# A nanobody against citrate lyase acyl carrier protein

The starting design was a 114-residue nanobody modelled against the citrate lyase acyl carrier protein of Sporomusaceae. All structures and binding effects described here are computed predictions, not measurements.

Target sequence: MVLQTTAQAGTLESSDVMITVSPLPAGSGVEMELTSVVMKQYGEQIRSLMLEMLQEAQLTDVKLLVNDRGALECTLRARLTTALRRSCDEA

Starting nanobody: QVQLQESGGGLVQAGGSLRLSCAASGSDERILIMGWYRQAPGKQREFVAISGIKRNNYAGSVKGRFTISRDNAKNTVYLQMNSLEPEDTAVYYCNVITTKDNYWGQGTQVTVSA

Folding the sequences together gives this model.
Amino acid sequence: MVLQTTAQAGTLESSDVMITVSPLPAGSGVEMELTSVVMKQYGEQIRSLMLEMLQEAQLTDVKLLVNDRGALECTLRARLTTALRRSCDEA
Amino acid sequence: QVQLQESGGGLVQAGGSLRLSCAASGSDERILIMGWYRQAPGKQREFVAISGIKRNNYAGSVKGRFTISRDNAKNTVYLQMNSLEPEDTAVYYCNVITTKDNYWGQGTQVTVSA
């Protein structure tokens, strides 16, 4: 999977998550900014899930901005998957 | 804050081996991913290897020659570098991603002479 451009998926509505994916220059590694209404309770789990999905996609130079409004795990997965697909498609 | 201590760099002849280590300490943050990047003079820093949540990944140029492993009890990642070539000469940087943040080491020099 090769990211081409910055892309987003999701909304800032209750029980949703807005995820922004941006390619970074070679050698940058993974960067993530996570904000969540359930940060204290689930922030580490959300971060771990996002990192796991990026590793499964073999992405090593990417920035995620994750703004979670209480999304279920299935919603988190769906939004990241969509954002990654959109980033691979040219605008 | 997590502190990273890299070791194992040095000078070696082509065909030789080195083992790099990077120990993470100083915080109760849980380690998720540990890995290695390198930067040769005049080039962009590049990915070398990552010990991930479920599996390891390698750059194509080092696959089969380098092996990443980690000791979770010591929060330490290792890079075994075999069959070294002059093109492997670079500063090698440890990268550690925790449940809270990303950390980079200061780098350790690896020099491979012909």

Residues are numbered sequentially along each chain, without an antibody numbering scheme. The nanobody's CDR loops lay along a helical stretch of the target. In CDR1, Leu32 rested on target Ser48. In CDR2, Ile53 packed on target Leu51 and Glu52, Lys54 formed salt bridges with target Glu52 and Glu56, and Arg55 hydrogen-bonded to target Gln55 and Glu56. CDR3 reached target Val30, Glu44, Arg47 and Leu51, while framework residues Tyr37, Arg45 and Phe47 met the target's loops at Gly27, Gly29 and Thr60.

Each step mutated the running best, initially this design, and was compared with it.

## Step 1: Thr99→His

Once Thr99→His was introduced, the nanobody became a weaker binder in the prediction. Both side chains packed on target Glu44, but the backbone hydrogen bond from this CDR3 position to target Arg47 disappeared, as did the one from binder Asp101. The ring may have been too bulky here, and new contacts elsewhere did not compensate.

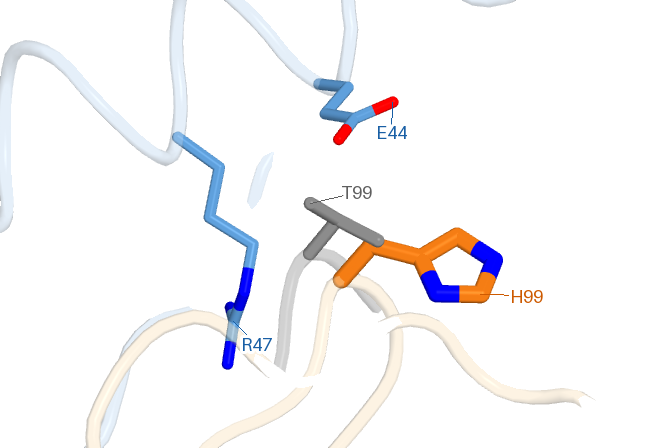
Thr99→His beside target Glu44 and Arg47, with the old side chain gray, the new one orange and target residues blue. The close-ups each come from a single predicted structure, whose polar contacts are dashed; the text follows the consensus of the predictions, so the two can differ.

## Step 2: Ile33→Thr

The predicted effect of Ile33→Thr on binding was an improvement. Either side chain at this CDR1 position only grazed target Leu51. Around it, binder Leu32 shifted from target Ser48 onto Arg47 and Leu51, and binder Arg30 gained a salt bridge with target Glu44, although binder Ile53 lost contacts. The smaller threonine perhaps let the loop settle differently. This variant became the running best.

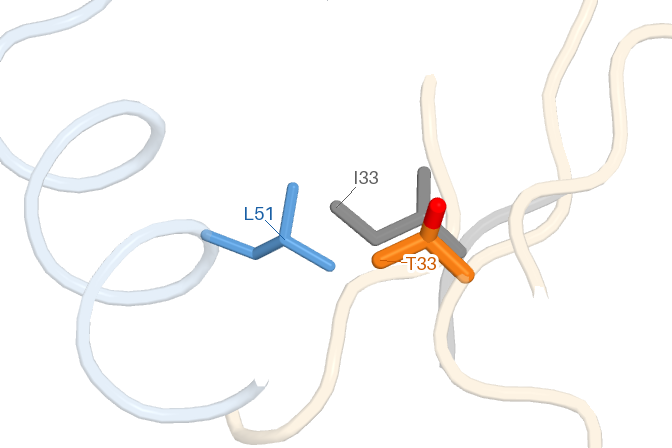
Ile33→Thr beside target Leu51.

## Step 3: Thr99→Trp

The Thr99→Trp variant was predicted to be less able to bind the target. Tryptophan still packed on target Glu44 and added a backbone hydrogen bond to target Arg47, which the threonine no longer made in the running best. These contacts do not explain the decline, though a large ring again seemed unwelcome.

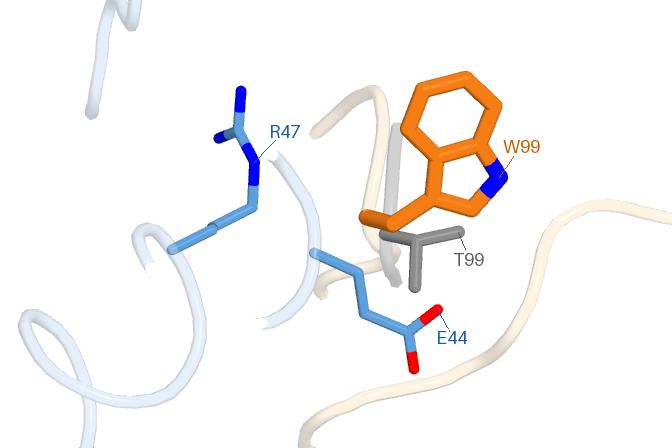
Thr99→Trp with target Glu44 and Arg47.

## Step 4: Lys54→Asn

With Lys54→Asn, the nanobody became a much weaker binder in the model. The CDR2 lysine had packed on target Glu52 and formed a salt bridge with it, whereas asparagine offered only a hydrogen bond. A short, neutral amide probably could not replace a long, positive side chain at this acidic patch.

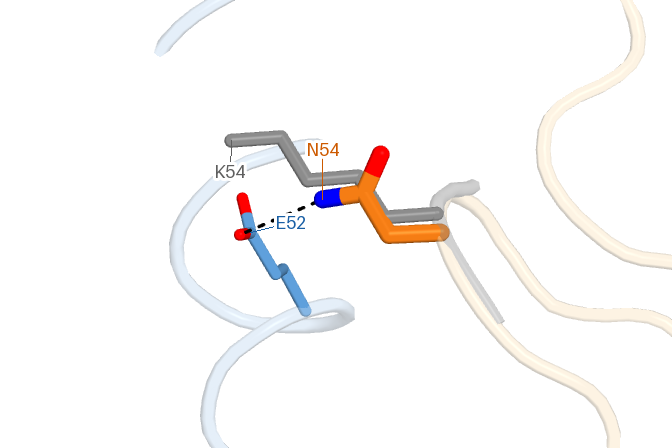
Lys54→Asn next to target Glu52.

## Step 5: Asn56→Asp

Judged against the running best, Asn56→Asp reduced predicted binding. The CDR2 asparagine had brushed target Gln55. Aspartate made no lasting contact, and neighbouring Asn57 stopped packing on that glutamine. Negative charge may have been unfavorable near the target's glutamates, or the loop may have depended on asparagine for its shape.

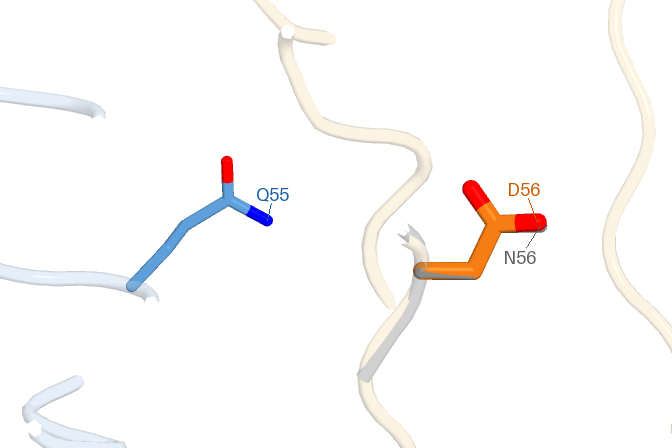
Asn56→Asp near target Gln55.

## Step 6: Lys54→Val + Lys100→Glu

The Lys54→Val + Lys100→Glu variant was expected to be far less able to bind. No reliable binding mode emerged. Lys54 had paired with target Glu52, while Lys100 in CDR3 had scarcely touched target Arg47. Step 4 makes the loss of Lys54 a plausible cause, but the two mutations were not separated.

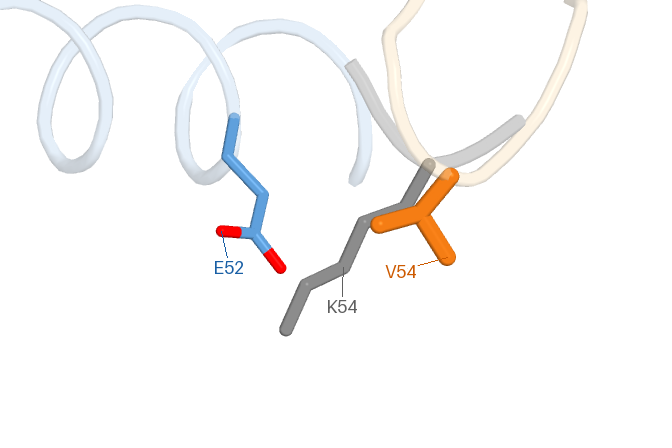
Lys54→Val near target Glu52, with the variant laid onto the earlier design's pose.

## Step 7: Leu32→Asn + Gly52→Ala

Once Leu32→Asn + Gly52→Ala was introduced, predicted binding became far weaker, and the nanobody could not be placed with confidence. Leu32 had packed on target Arg47 and Leu51, and binder Gly52 had lain just within reach of target Gln55. Lost hydrophobic packing, crowding in CDR2, or both could have been responsible.

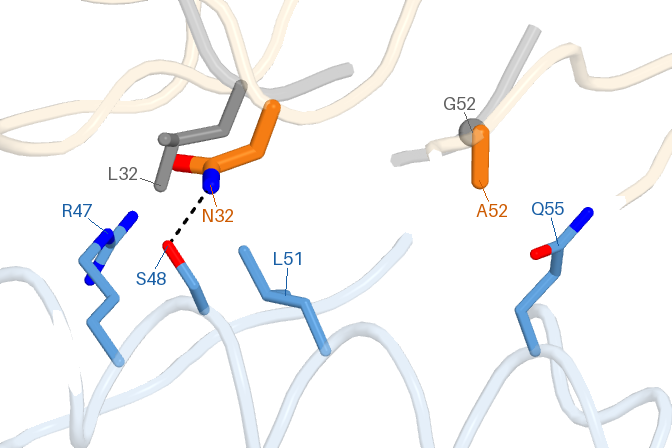
Leu32→Asn + Gly52→Ala with target Arg47, Ser48, Leu51 and Gln55.

## Step 8: Arg30→Ser

The computed effect of Arg30→Ser was a reduction in binding. The CDR1 arginine had formed a salt bridge with target Glu44, which serine hardly touched. The cost probably came from giving up a polar contact with that carboxylate without replacing it.

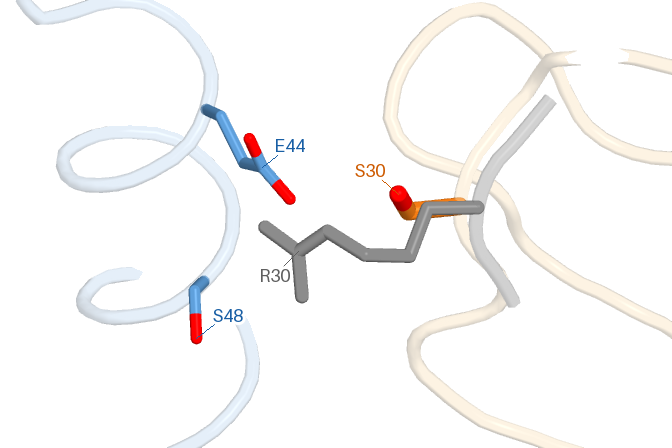
Arg30→Ser near target Glu44 and Ser48.

## Step 9: Arg30→Thr + Thr33→Ile

Arg30→Thr + Thr33→Ile left the nanobody much less able to bind, according to the prediction. Thr30 found no steady partner in place of the salt bridge to target Glu44. The restored Ile33 packed on target Leu51, but binder Arg55 and Asn57 stopped packing on target Gln55. Because the pair also undid step 2, the loss could not be assigned to Thr30 alone.

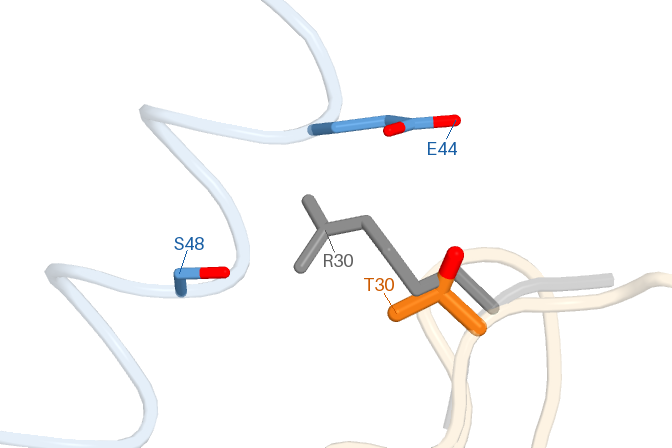
Arg30→Thr near target Glu44 and Ser48.

## Step 10: Leu32→Asp

With Leu32→Asp, the nanobody became a far weaker predicted binder. The packing on target Arg47 and Leu51 gave way to a complex with no dependable arrangement. Although aspartate can pair with arginine, this site apparently needed a nonpolar side chain, and burying a carboxylate against leucine is generally costly.

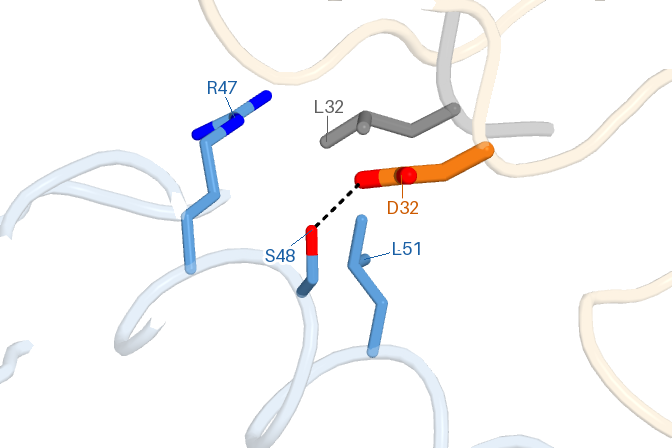
Leu32→Asp with target Arg47, Ser48 and Leu51.

## Step 11: Ile53→Tyr

The effect of Ile53→Tyr on modelled binding was a reduction. In the running best, this CDR2 isoleucine packed on target Ser48. Tyrosine gave that up and only skimmed target Gln55, suggesting that the larger side chain found no useful place on the helix.

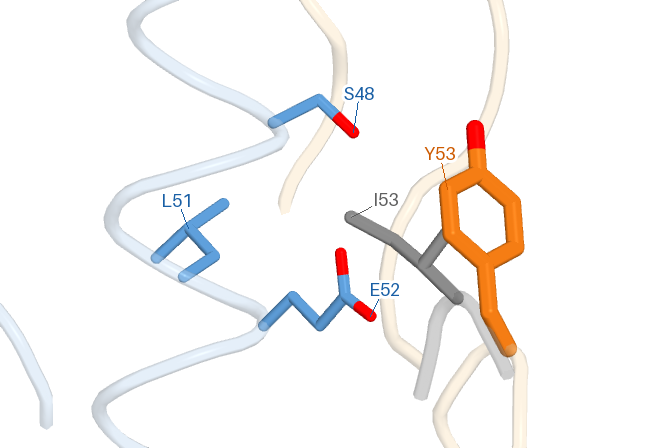
Ile53→Tyr with target Ser48, Leu51 and Glu52.

## Step 12: Arg55→Tyr

The Arg55→Tyr variant was predicted to bind less well. The CDR2 arginine had packed on target Gln55 and hydrogen-bonded to it through the backbone. Tyrosine lay on target Glu56 instead, and binder Asn57 also lost its packing on Gln55. Binder Ile53 gained a backbone bond to that glutamine, but the hold on it seemed to have loosened overall.

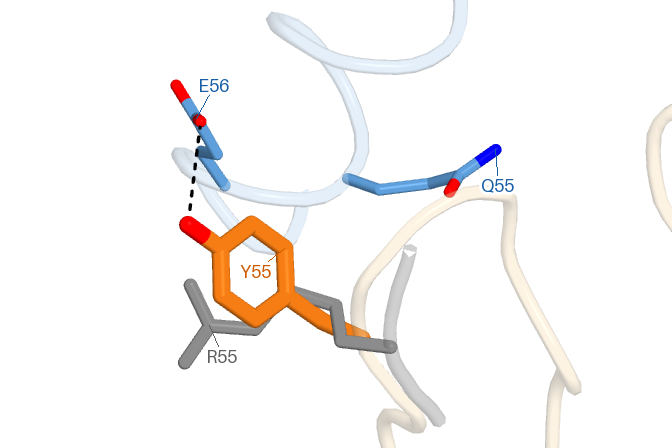
Arg55→Tyr beside target Gln55 and Glu56.

## Step 13: Arg30→Leu

Once Arg30→Leu was introduced, the nanobody became a much weaker binder in the calculation. Leucine can offer a carboxylate neither charge nor a side-chain hydrogen bond, and the contact with target Glu44 vanished. Binder Arg55 and Asn57 also lost contacts with target Gln55, so the disturbance apparently spread to CDR2.

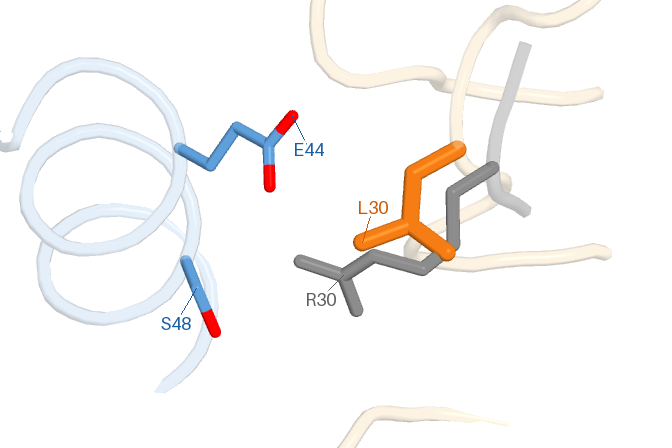
Arg30→Leu near target Glu44 and Ser48.

## Step 14: Thr99→Ser

Judged against the running best, Thr99→Ser improved predicted binding. Serine kept the packing on target Glu44, and binder Arg30 now packed there too. That addition had also appeared with tryptophan, so it cannot explain the gain alone. Taken together, the variants at position 99 suggested a preference for a small side chain. Ser99 was carried forward with Thr33.

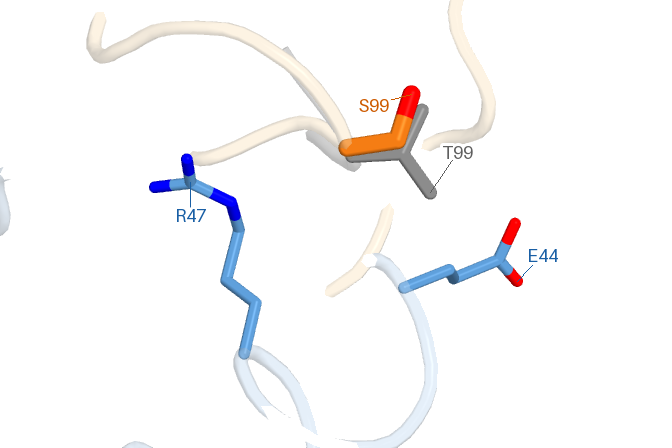
Thr99→Ser with target Glu44 and Arg47.

## Step 15: Arg30→Thr + Ile53→Ser

The Arg30→Thr + Ile53→Ser variant was expected to be better able to bind the target. Thr30 replaced the salt bridge to target Glu44 with a hydrogen bond and kept the packing. Ser53 made no steady contact, but binder Leu32 took up target Ser48, where Ile53 had rested. Binder Thr33 now packed on target Leu51, and binder Arg55 on target Glu56.

Thr30 had failed to engage Glu44 in step 9, so its contact seemed to depend on the surrounding residues. Neither mutation could be credited alone, and both entered the running best.

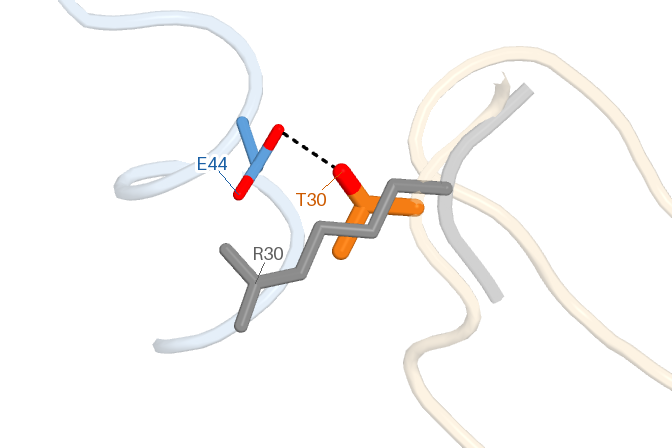
Arg30→Thr beside target Glu44.

## Step 16: Gly52→Glu + Ser53→Arg

With Gly52→Glu + Ser53→Arg, the nanobody became a weaker predicted binder. Where glycine had barely reached target Gln55, the new glutamate packed on it and on target Glu52, bringing like charges close together. Arg53, like the serine before it, found no partner, and binder Arg55 lost its backbone bond to target Gln55. Repulsion was a plausible cause, though neither mutation was tested alone.

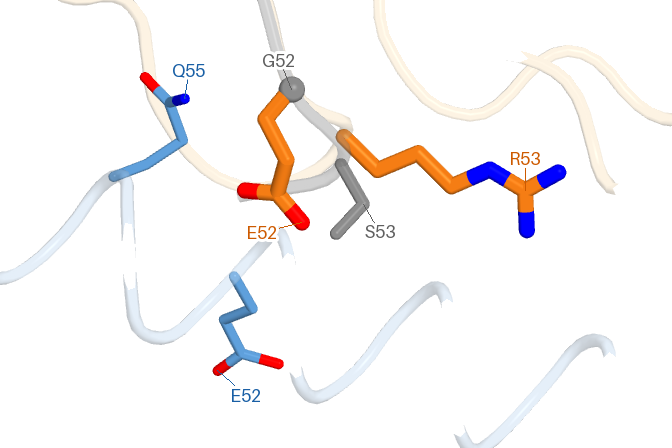
Gly52→Glu + Ser53→Arg with target Glu52 and Gln55.

## Step 17: Asn56→Gly

The predicted effect of Asn56→Gly was a large reduction in binding. Both residues touched target Gln55 only lightly, but the adjacent binder Arg55 stopped packing on target Gln55 and Glu56. Together with the aspartate result, this suggested that Asn56 supported the shape of CDR2 and so positioned its neighbours.

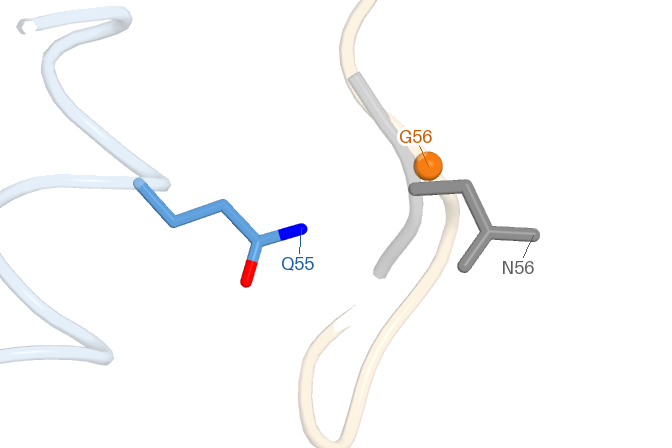
Asn56→Gly near target Gln55.

## Step 18: Thr98→Ile

The Thr98→Ile variant was computed to be far less able to bind. The CDR3 threonine had only grazed target Arg47, and isoleucine made no lasting contact. However, binder Ser99 lost its packing on target Glu44 and its backbone bond to target Arg47, and binder Leu32 left target Ser48. The larger, nonpolar residue may have displaced the loop.

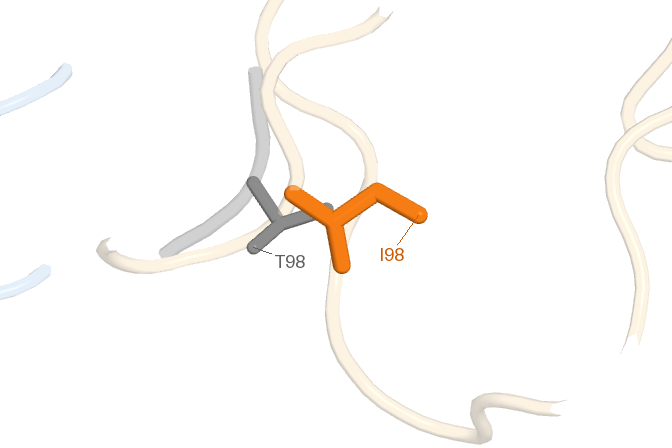
Thr98→Ile, with no target residue close enough to be drawn.

## Step 19: Asn57→Arg

Once Asn57→Arg was introduced, predicted binding became much weaker. Arginine preserved this CDR2 position's packing on target Gln55 and its hydrogen bond to that residue's backbone. Yet binder Ile50 and Arg55 lost their contacts with the same glutamine, perhaps crowded out by the longer side chain.

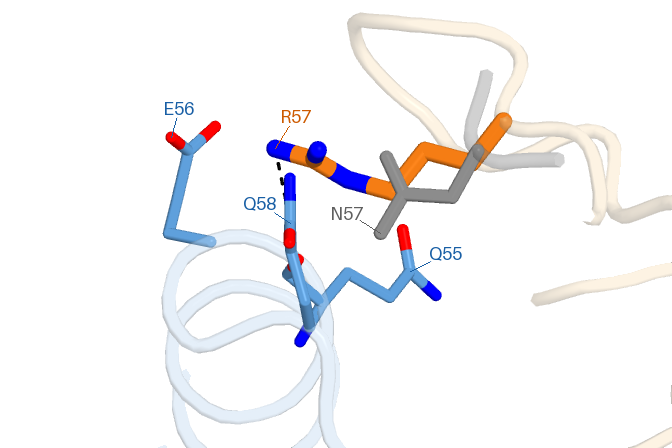
Asn57→Arg with target Gln55, Glu56 and Gln58.

## The resulting design

The best design overall came from step 15 and carried Arg30→Thr + Ile33→Thr + Ile53→Ser + Thr99→Ser. It was predicted to bind far better than the starting nanobody, with a confidently modelled interface.

Final nanobody: QVQLQESGGGLVQAGGSLRLSCAASGSDETILTMGWYRQAPGKQREFVAISGSKRNNYAGSVKGRFTISRDNAKNTVYLQMNSLEPEDTAVYYCNVITSKDNYWGQGTQVTVSA

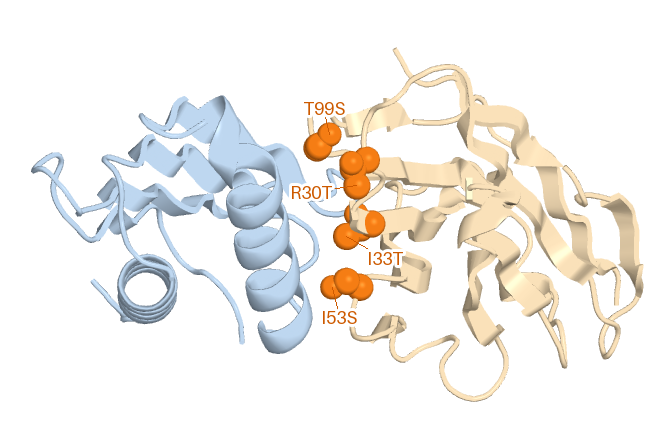
The final complex, with the target pale blue, the binder pale orange and side chains that differ from the start as orange spheres.

## What this target wants from a binder

Around target Glu44 and Arg47, the predictions favored a small residue at binder position 99 and a polar partner for Glu44 at position 30. Threonine served there in the final combination, as arginine had earlier. The middle of the helix, around target Leu51, was covered by the nonpolar Leu32 and Ile97, with the compact Thr33 alongside.

Farther along, the predictions favored the long, positive Lys54 against target Glu52, although the final model showed packing there without the salt bridge. Target Gln55 was held by binder Ile50, Arg55 and Asn57. Binder Asn56 and Thr98 were worth keeping despite their slight contacts, probably because they supported their loops. Framework Tyr37, Arg45 and Phe47 met target Gly27, Gly29 and Thr60, and binder Asn102 bonded to the backbone of target Val30, but none of these positions was varied.

The predictions argued against rings at binder positions 53, 55 and 99, leucine or serine at 30, aspartate at 32, arginine at 57 and, less certainly, acidic residues in CDR2 near the target's glutamates. Every retained mutation made a side chain smaller, which suggests that this surface favors a binder whose loops have room to settle against the helix.